# Reshaping a minibinder around a hydrophobic loop of a Salmonella protein

The starting design was a helical minibinder of 73 residues, set against a protruding loop of a cytoplasmic protein from Salmonella enterica. The target sequence may represent just one domain. The structures and outcomes described here all came from computation, and none was measured.

Target sequence: MKIEYQEGGAESRLVITSGFLWWRKHIRLVDEILLRVPELRAVSEGFFIVTTTVSGFAADVLQAEMIVEGLGYKVMNAEMIHNSCMEADK

Starting design: SGEEASMSLRVFKRAVEAIKEEGAKSYEDMIRVAREAAERLLRENGFLDEVDEENLRMLVEMAAERVERELAQ

The binder enclosed the target's Phe20, Leu21 and Trp22 with three helices and the loop between helices 2 and 3. Helices 1 and 3 also reached the target's Phe48 and Phe47, respectively. Each candidate carried one mutation in the binder and was compared with the template, the best design up to that point.

## The binder's connecting loop

Val51Ile was predicted to be tolerated, with no real change. Both side chains packed against the target's Leu21 and Trp22, so the extra carbon apparently neither clashed nor added anything useful. The template kept valine.

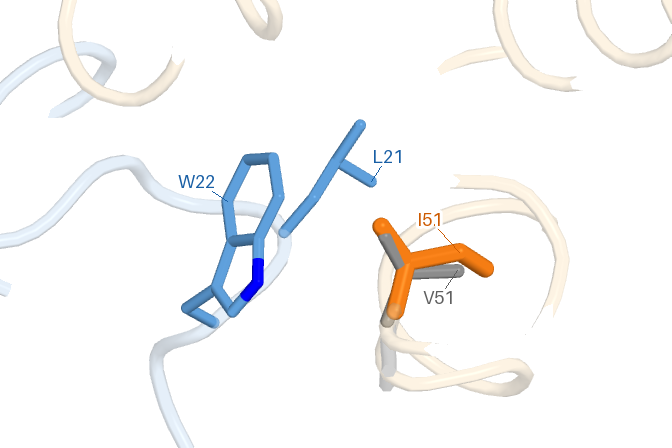
Val51Ile beside the target's Leu21 and Trp22, with the old side chain gray, the new one orange and target residues blue, as in all close-ups. In every panel, a dashed line is a polar contact in that particular model; a bond that most other predictions lack is treated as absent in the text.

Glu50Tyr brought a large predicted loss. The glutamate had hydrogen-bonded to the target's Trp22, whereas the tyrosine design could not be placed confidently. A neutral aromatic ring may be a poor substitute for a carboxylate here.

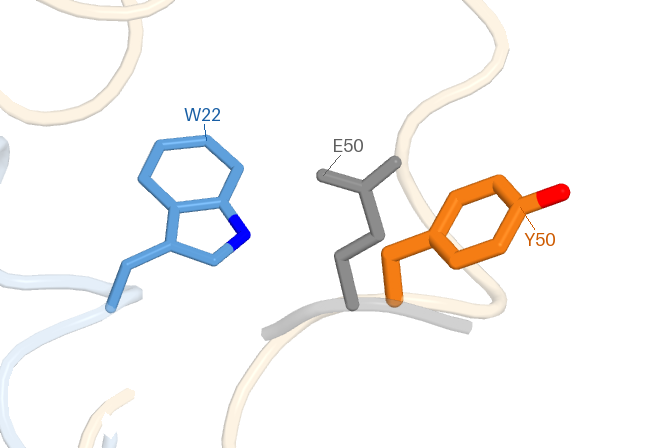
Glu50Tyr with the target's Trp22.

Glu50Met was predicted to be damaging, though less severely. It too gave no reliable pose. Methionine is flexible like glutamate, but lacks its charge and is a poor hydrogen-bond partner, which suggested that flexibility was not enough.

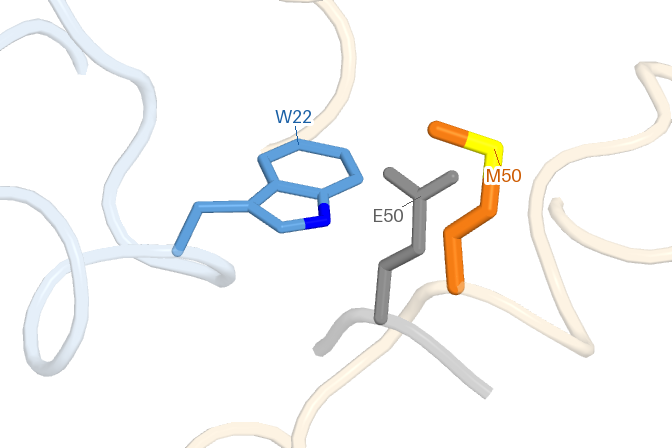
Glu50Met with the target's Trp22.

With Asp52Lys, the modelled interface deteriorated sharply. Aspartate had made a backbone-to-backbone hydrogen bond with the target's Leu21 and rested against Arg24. The lysine design had no dependable placement, plausibly because it put a positive charge beside that arginine.

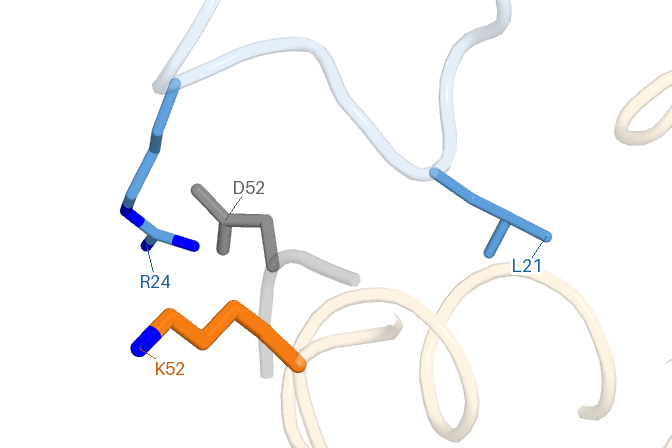
Asp52Lys with the target's Leu21 and Arg24.

## Helix 1 against the target's loops

Ser8Thr produced a predicted loss. Serine sat against the target's Gly19, Phe20 and Leu21, hydrogen-bonding to the backbone of the latter two. Threonine keeps the hydroxyl, yet its pose was uncertain, so the site may be too tight for an added methyl group.

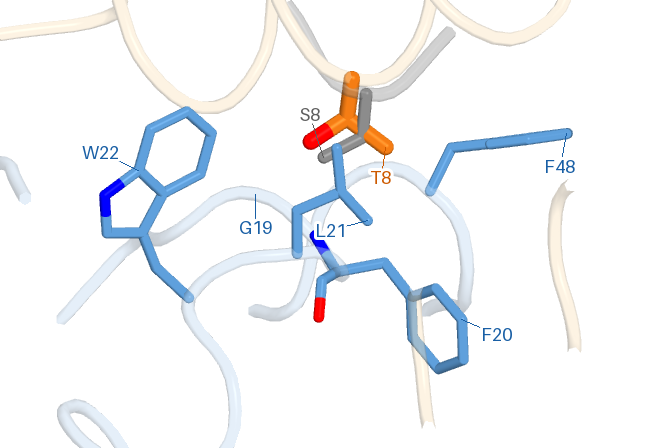
Ser8Thr with the target's Gly19, Phe20, Leu21, Trp22 and Phe48.

Leu9Gln was predicted to be damaging. Glutamine still lay against the target's Phe48, and the binder's Glu50 gained a salt bridge to the target's Lys25. That evidently did not make up for the change, probably because a polar amide covers an aromatic ring less favorably than leucine does.

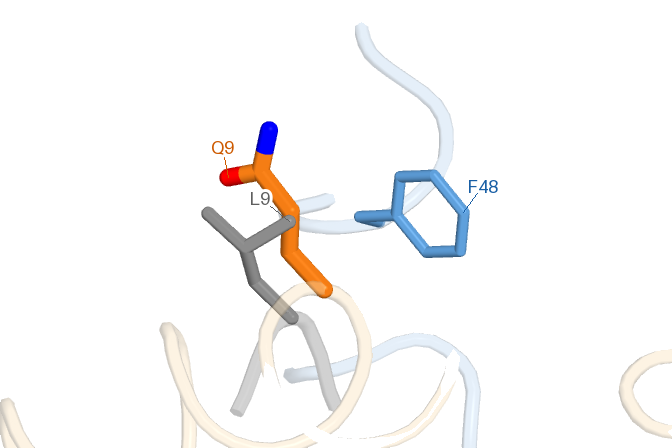
Leu9Gln with the target's Phe48.

## Around the target's Leu21 and Trp22

The modelled interface improved with Leu56Phe. This helix 3 position packed on the target's Leu21 before and after, and the larger ring may have filled the space better. Elsewhere, the binder's Leu42 reached the target's Trp22, its Asp49 made a backbone hydrogen bond to that tryptophan, and its Glu50 settled against the target's Lys25. This candidate became the template.

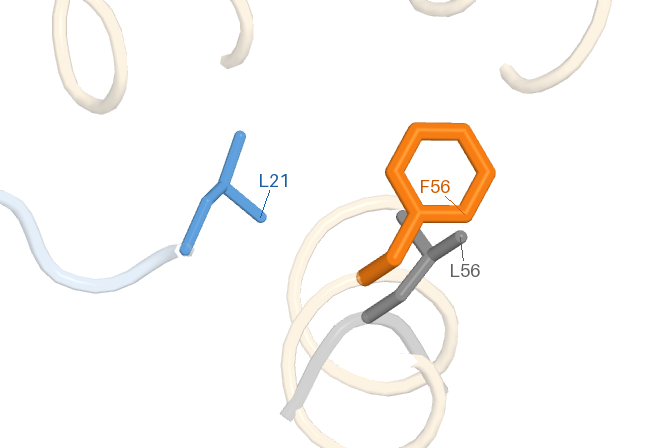
Leu56Phe with the target's Leu21.

Phe56Tyr led to a predicted loss. Tyrosine only grazed the target's Leu21, and the binder's Glu50 left the target's Lys25, although the binder's Glu54 formed a salt bridge with the target's Arg24. The added hydroxyl probably suited this nonpolar pocket poorly, and phenylalanine stayed.

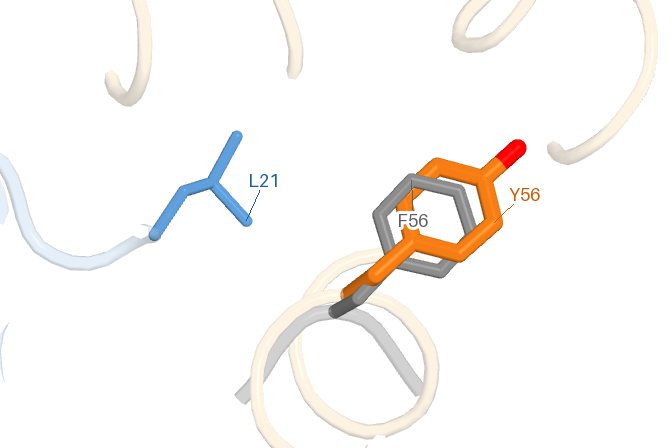
Phe56Tyr with the target's Leu21.

Leu42Gln was predicted to be highly damaging. From helix 2, leucine had packed on the target's Leu21 and Trp22, while glutamine held no lasting contact with the target. A new contact between the binder's Ala5 and the target's Ile49 did not compensate. The polar side chain may have disrupted a hydrophobic wall of the pocket.

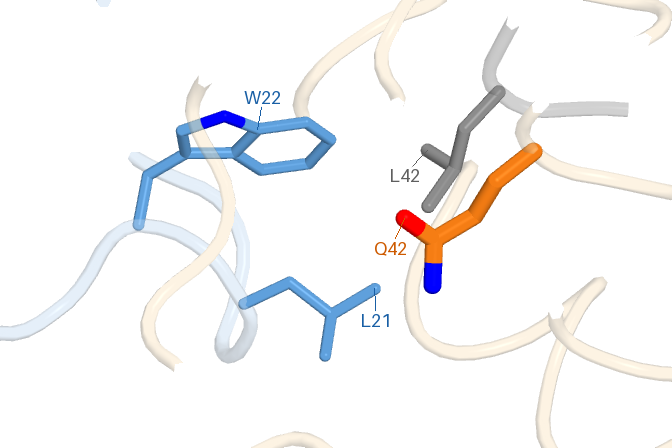
Leu42Gln with the target's Leu21 and Trp22.

For Glu50Gln, the outcome was a predicted loss. Where glutamate had leaned on the target's Lys25, glutamine hydrogen-bonded to it and made a backbone hydrogen bond to Trp22. The binder's Asp49 lost its own bond to that tryptophan, and Glu54 paired with the target's Arg24. Like tyrosine and methionine, glutamine removed a negative charge near basic target residues, a likely common cause.

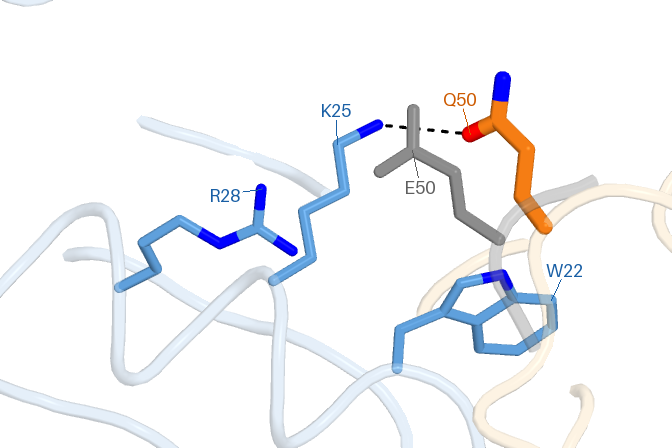
Glu50Gln with the target's Trp22, Lys25 and Arg28.

Ser8Arg caused a large predicted loss. Serine's close fit against the backbone of the target's Phe20 and Leu21 gave way to a complex with no trustworthy pose. Together with the threonine result, this suggested that the position had room only for a very small side chain.

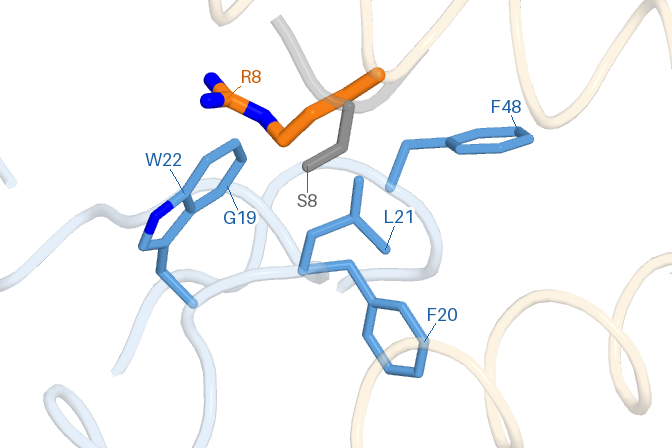
Ser8Arg with the target's Gly19, Phe20, Leu21, Trp22 and Phe48.

## Helix 3 and the loop leading into it

Asn55Ala was predicted to be advantageous. Asparagine had hydrogen-bonded to the backbone of the target's Phe20 and packed on Phe20 and Trp23. Alanine gave up the bond, kept the packing and also touched Leu21. The binder's Asp52 gained a hydrogen bond and packing with the target's Trp23, and its Leu59 reached the target's Phe47, while the contacts that had arrived with Leu56Phe at binder positions 42, 49 and 50 were lost. A small, helix-favoring residue may have let helix 3 seat more snugly. The mutation joined Phe56 in the template.

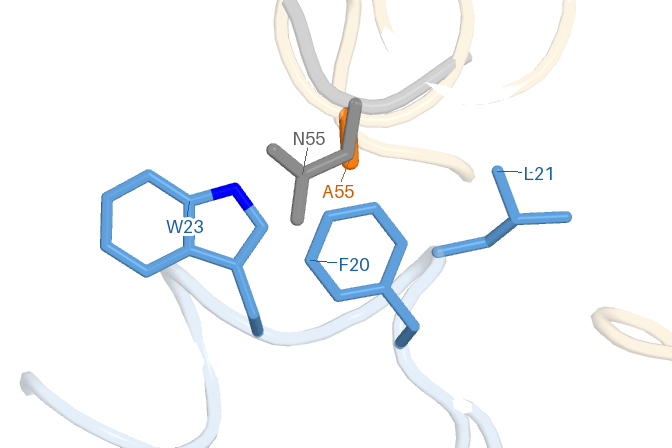
Asn55Ala with the target's Phe20, Leu21 and Trp23.

The modelled interface deteriorated with Asp52Glu. Glutamate kept the backbone bond to the target's Leu21, but lost aspartate's salt bridge to Arg24 and its contacts with Trp23, bonding instead to the backbone of Arg24 and Lys25. The binder's Leu59 also left the target's Phe47. The charge was unchanged, so side-chain length seemed to matter too.

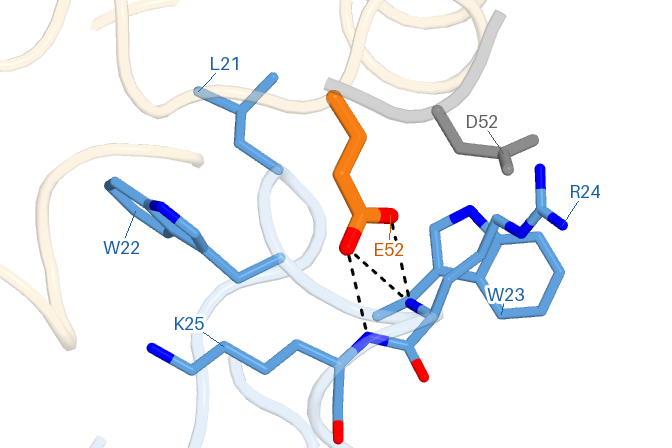
Asp52Glu with the target's Leu21, Trp22, Trp23, Arg24 and Lys25.

Glu50Val was predicted to be severely damaging. Glutamate only brushed the target's Trp22 in this template, whereas valine packed on it and made a backbone hydrogen bond to it. The binder's Asp52 stopped packing on the target's Trp23. These contacts hardly explain so large a loss, but once again the negative charge had been removed.

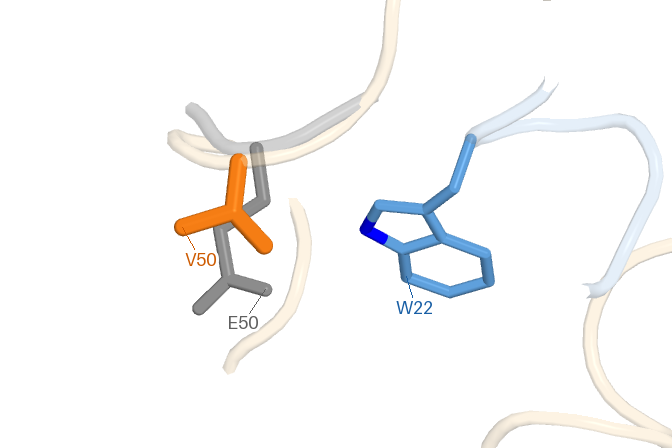
Glu50Val with the target's Trp22.

## The pocket wall and the rim

Leu42Phe gave a large predicted loss. Leucine by now made only marginal contact with the target's Leu21, yet the phenylalanine design could not be docked with confidence. Since both a polar and a bulkier replacement fared badly, leucine may have supported the binder's own core and the shape of the pocket.

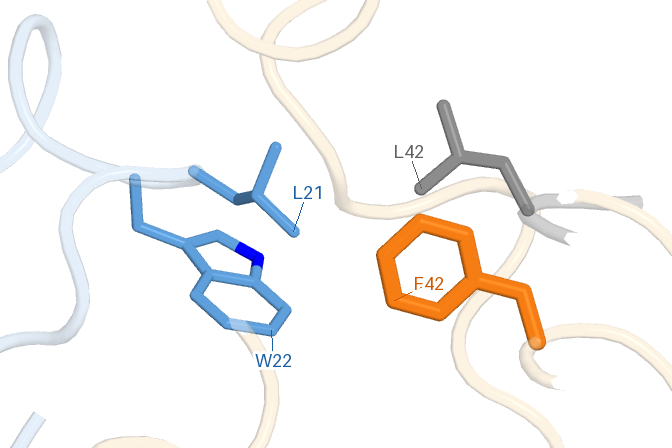
Leu42Phe with the target's Leu21 and Trp22.

Ala5Leu yielded a predicted gain. On helix 1, alanine had scarcely reached the target's Gly19, Phe48 and Ile49. Leucine packed against the strand residues Thr17 and Ser18, presumably burying surface that alanine was too short to cover. It was carried into the template alongside Ala55 and Phe56.

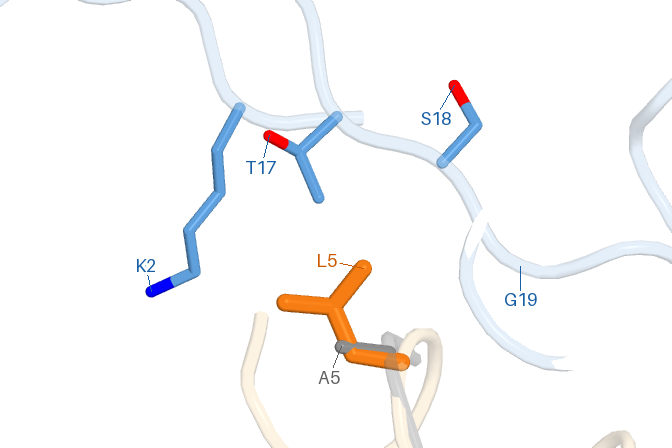
Ala5Leu with the target's Lys2, Thr17, Ser18 and Gly19.

Met7Glu was predicted to be damaging. Both side chains lay against the target's Trp22, but a carboxylate is likely a poorer cover for the indole ring than nonpolar methionine. The binder's Leu42 regained packing on the target's Leu21, while its Leu59 lost the target's Phe47.

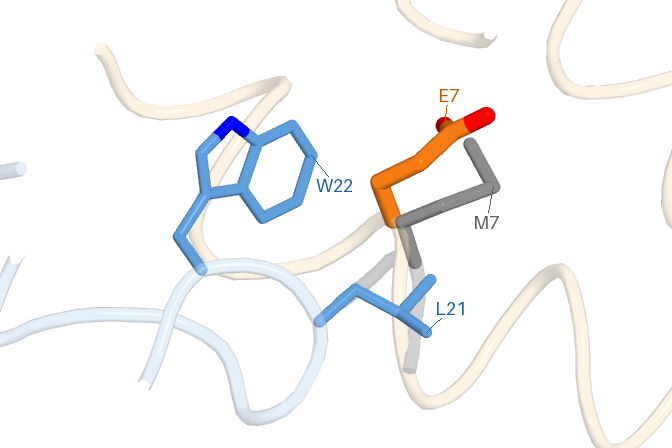
Met7Glu with the target's Trp22.

When Asp52Lys was made on this template, the modelled interface again deteriorated greatly. Aspartate's backbone bond to the target's Leu21 and its salt bridge to Arg24 disappeared, and lysine ended up near the target's Arg28. Repulsion between like charges was a plausible cause.

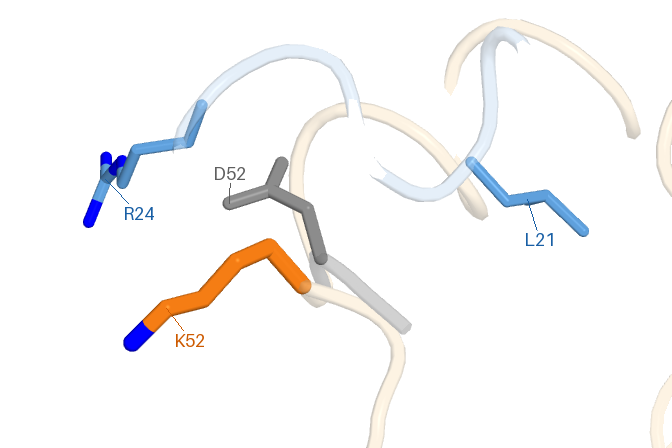
Asp52Lys with the target's Leu21 and Arg24.

## What the target wants from a binder

The best design overall carried Ala5Leu/Asn55Ala/Leu56Phe. It had a confidently modelled interface and showed a large predicted gain over the start.

Final design: SGEELSMSLRVFKRAVEAIKEEGAKSYEDMIRVAREAAERLLRENGFLDEVDEEAFRMLVEMAAERVERELAQ

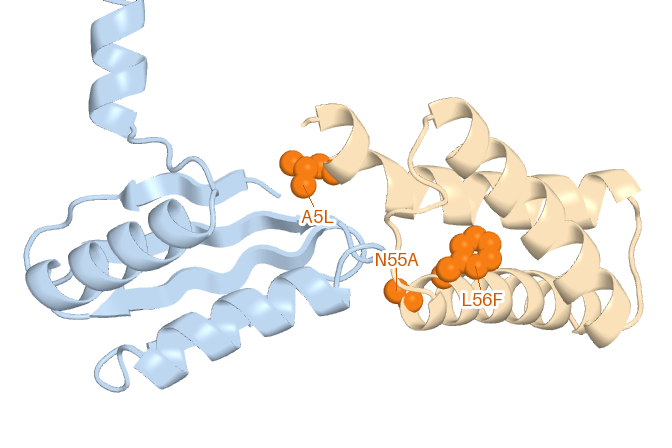
The whole final complex, with the target pale blue, the binder pale orange and the side chains that differ from the start as orange spheres.

The predictions favored a fitted nonpolar pocket for the target's Phe20, Leu21 and Trp22. In the binder, Val11, Val51, Ala55, Phe56 and Leu59 surrounded Leu21, with Met58 on Phe20 and Met7 and the binder's Phe47 on Trp22. The binder's Leu9, Phe12, Leu59 and Met62 covered the target's Phe47 and Phe48. Among the side chains tried, position 55 did best with little bulk, 56 with a plain aromatic ring, and 5 with a leucine that reached the neighboring strand. Position 51 accepted valine or isoleucine, and 42 favored leucine despite little direct contact.

The favored polar residues in the binder were a small serine at 8 to bond with the target's backbone, a short aspartate at 52 to pair with the target's Arg24, and a glutamate at 50 near the same basic patch. The predictions argued against enlarging position 8 or 42, neutralizing 50, lengthening or reversing the charge at 52, and adding polar groups at 7, 9, 42 or 56.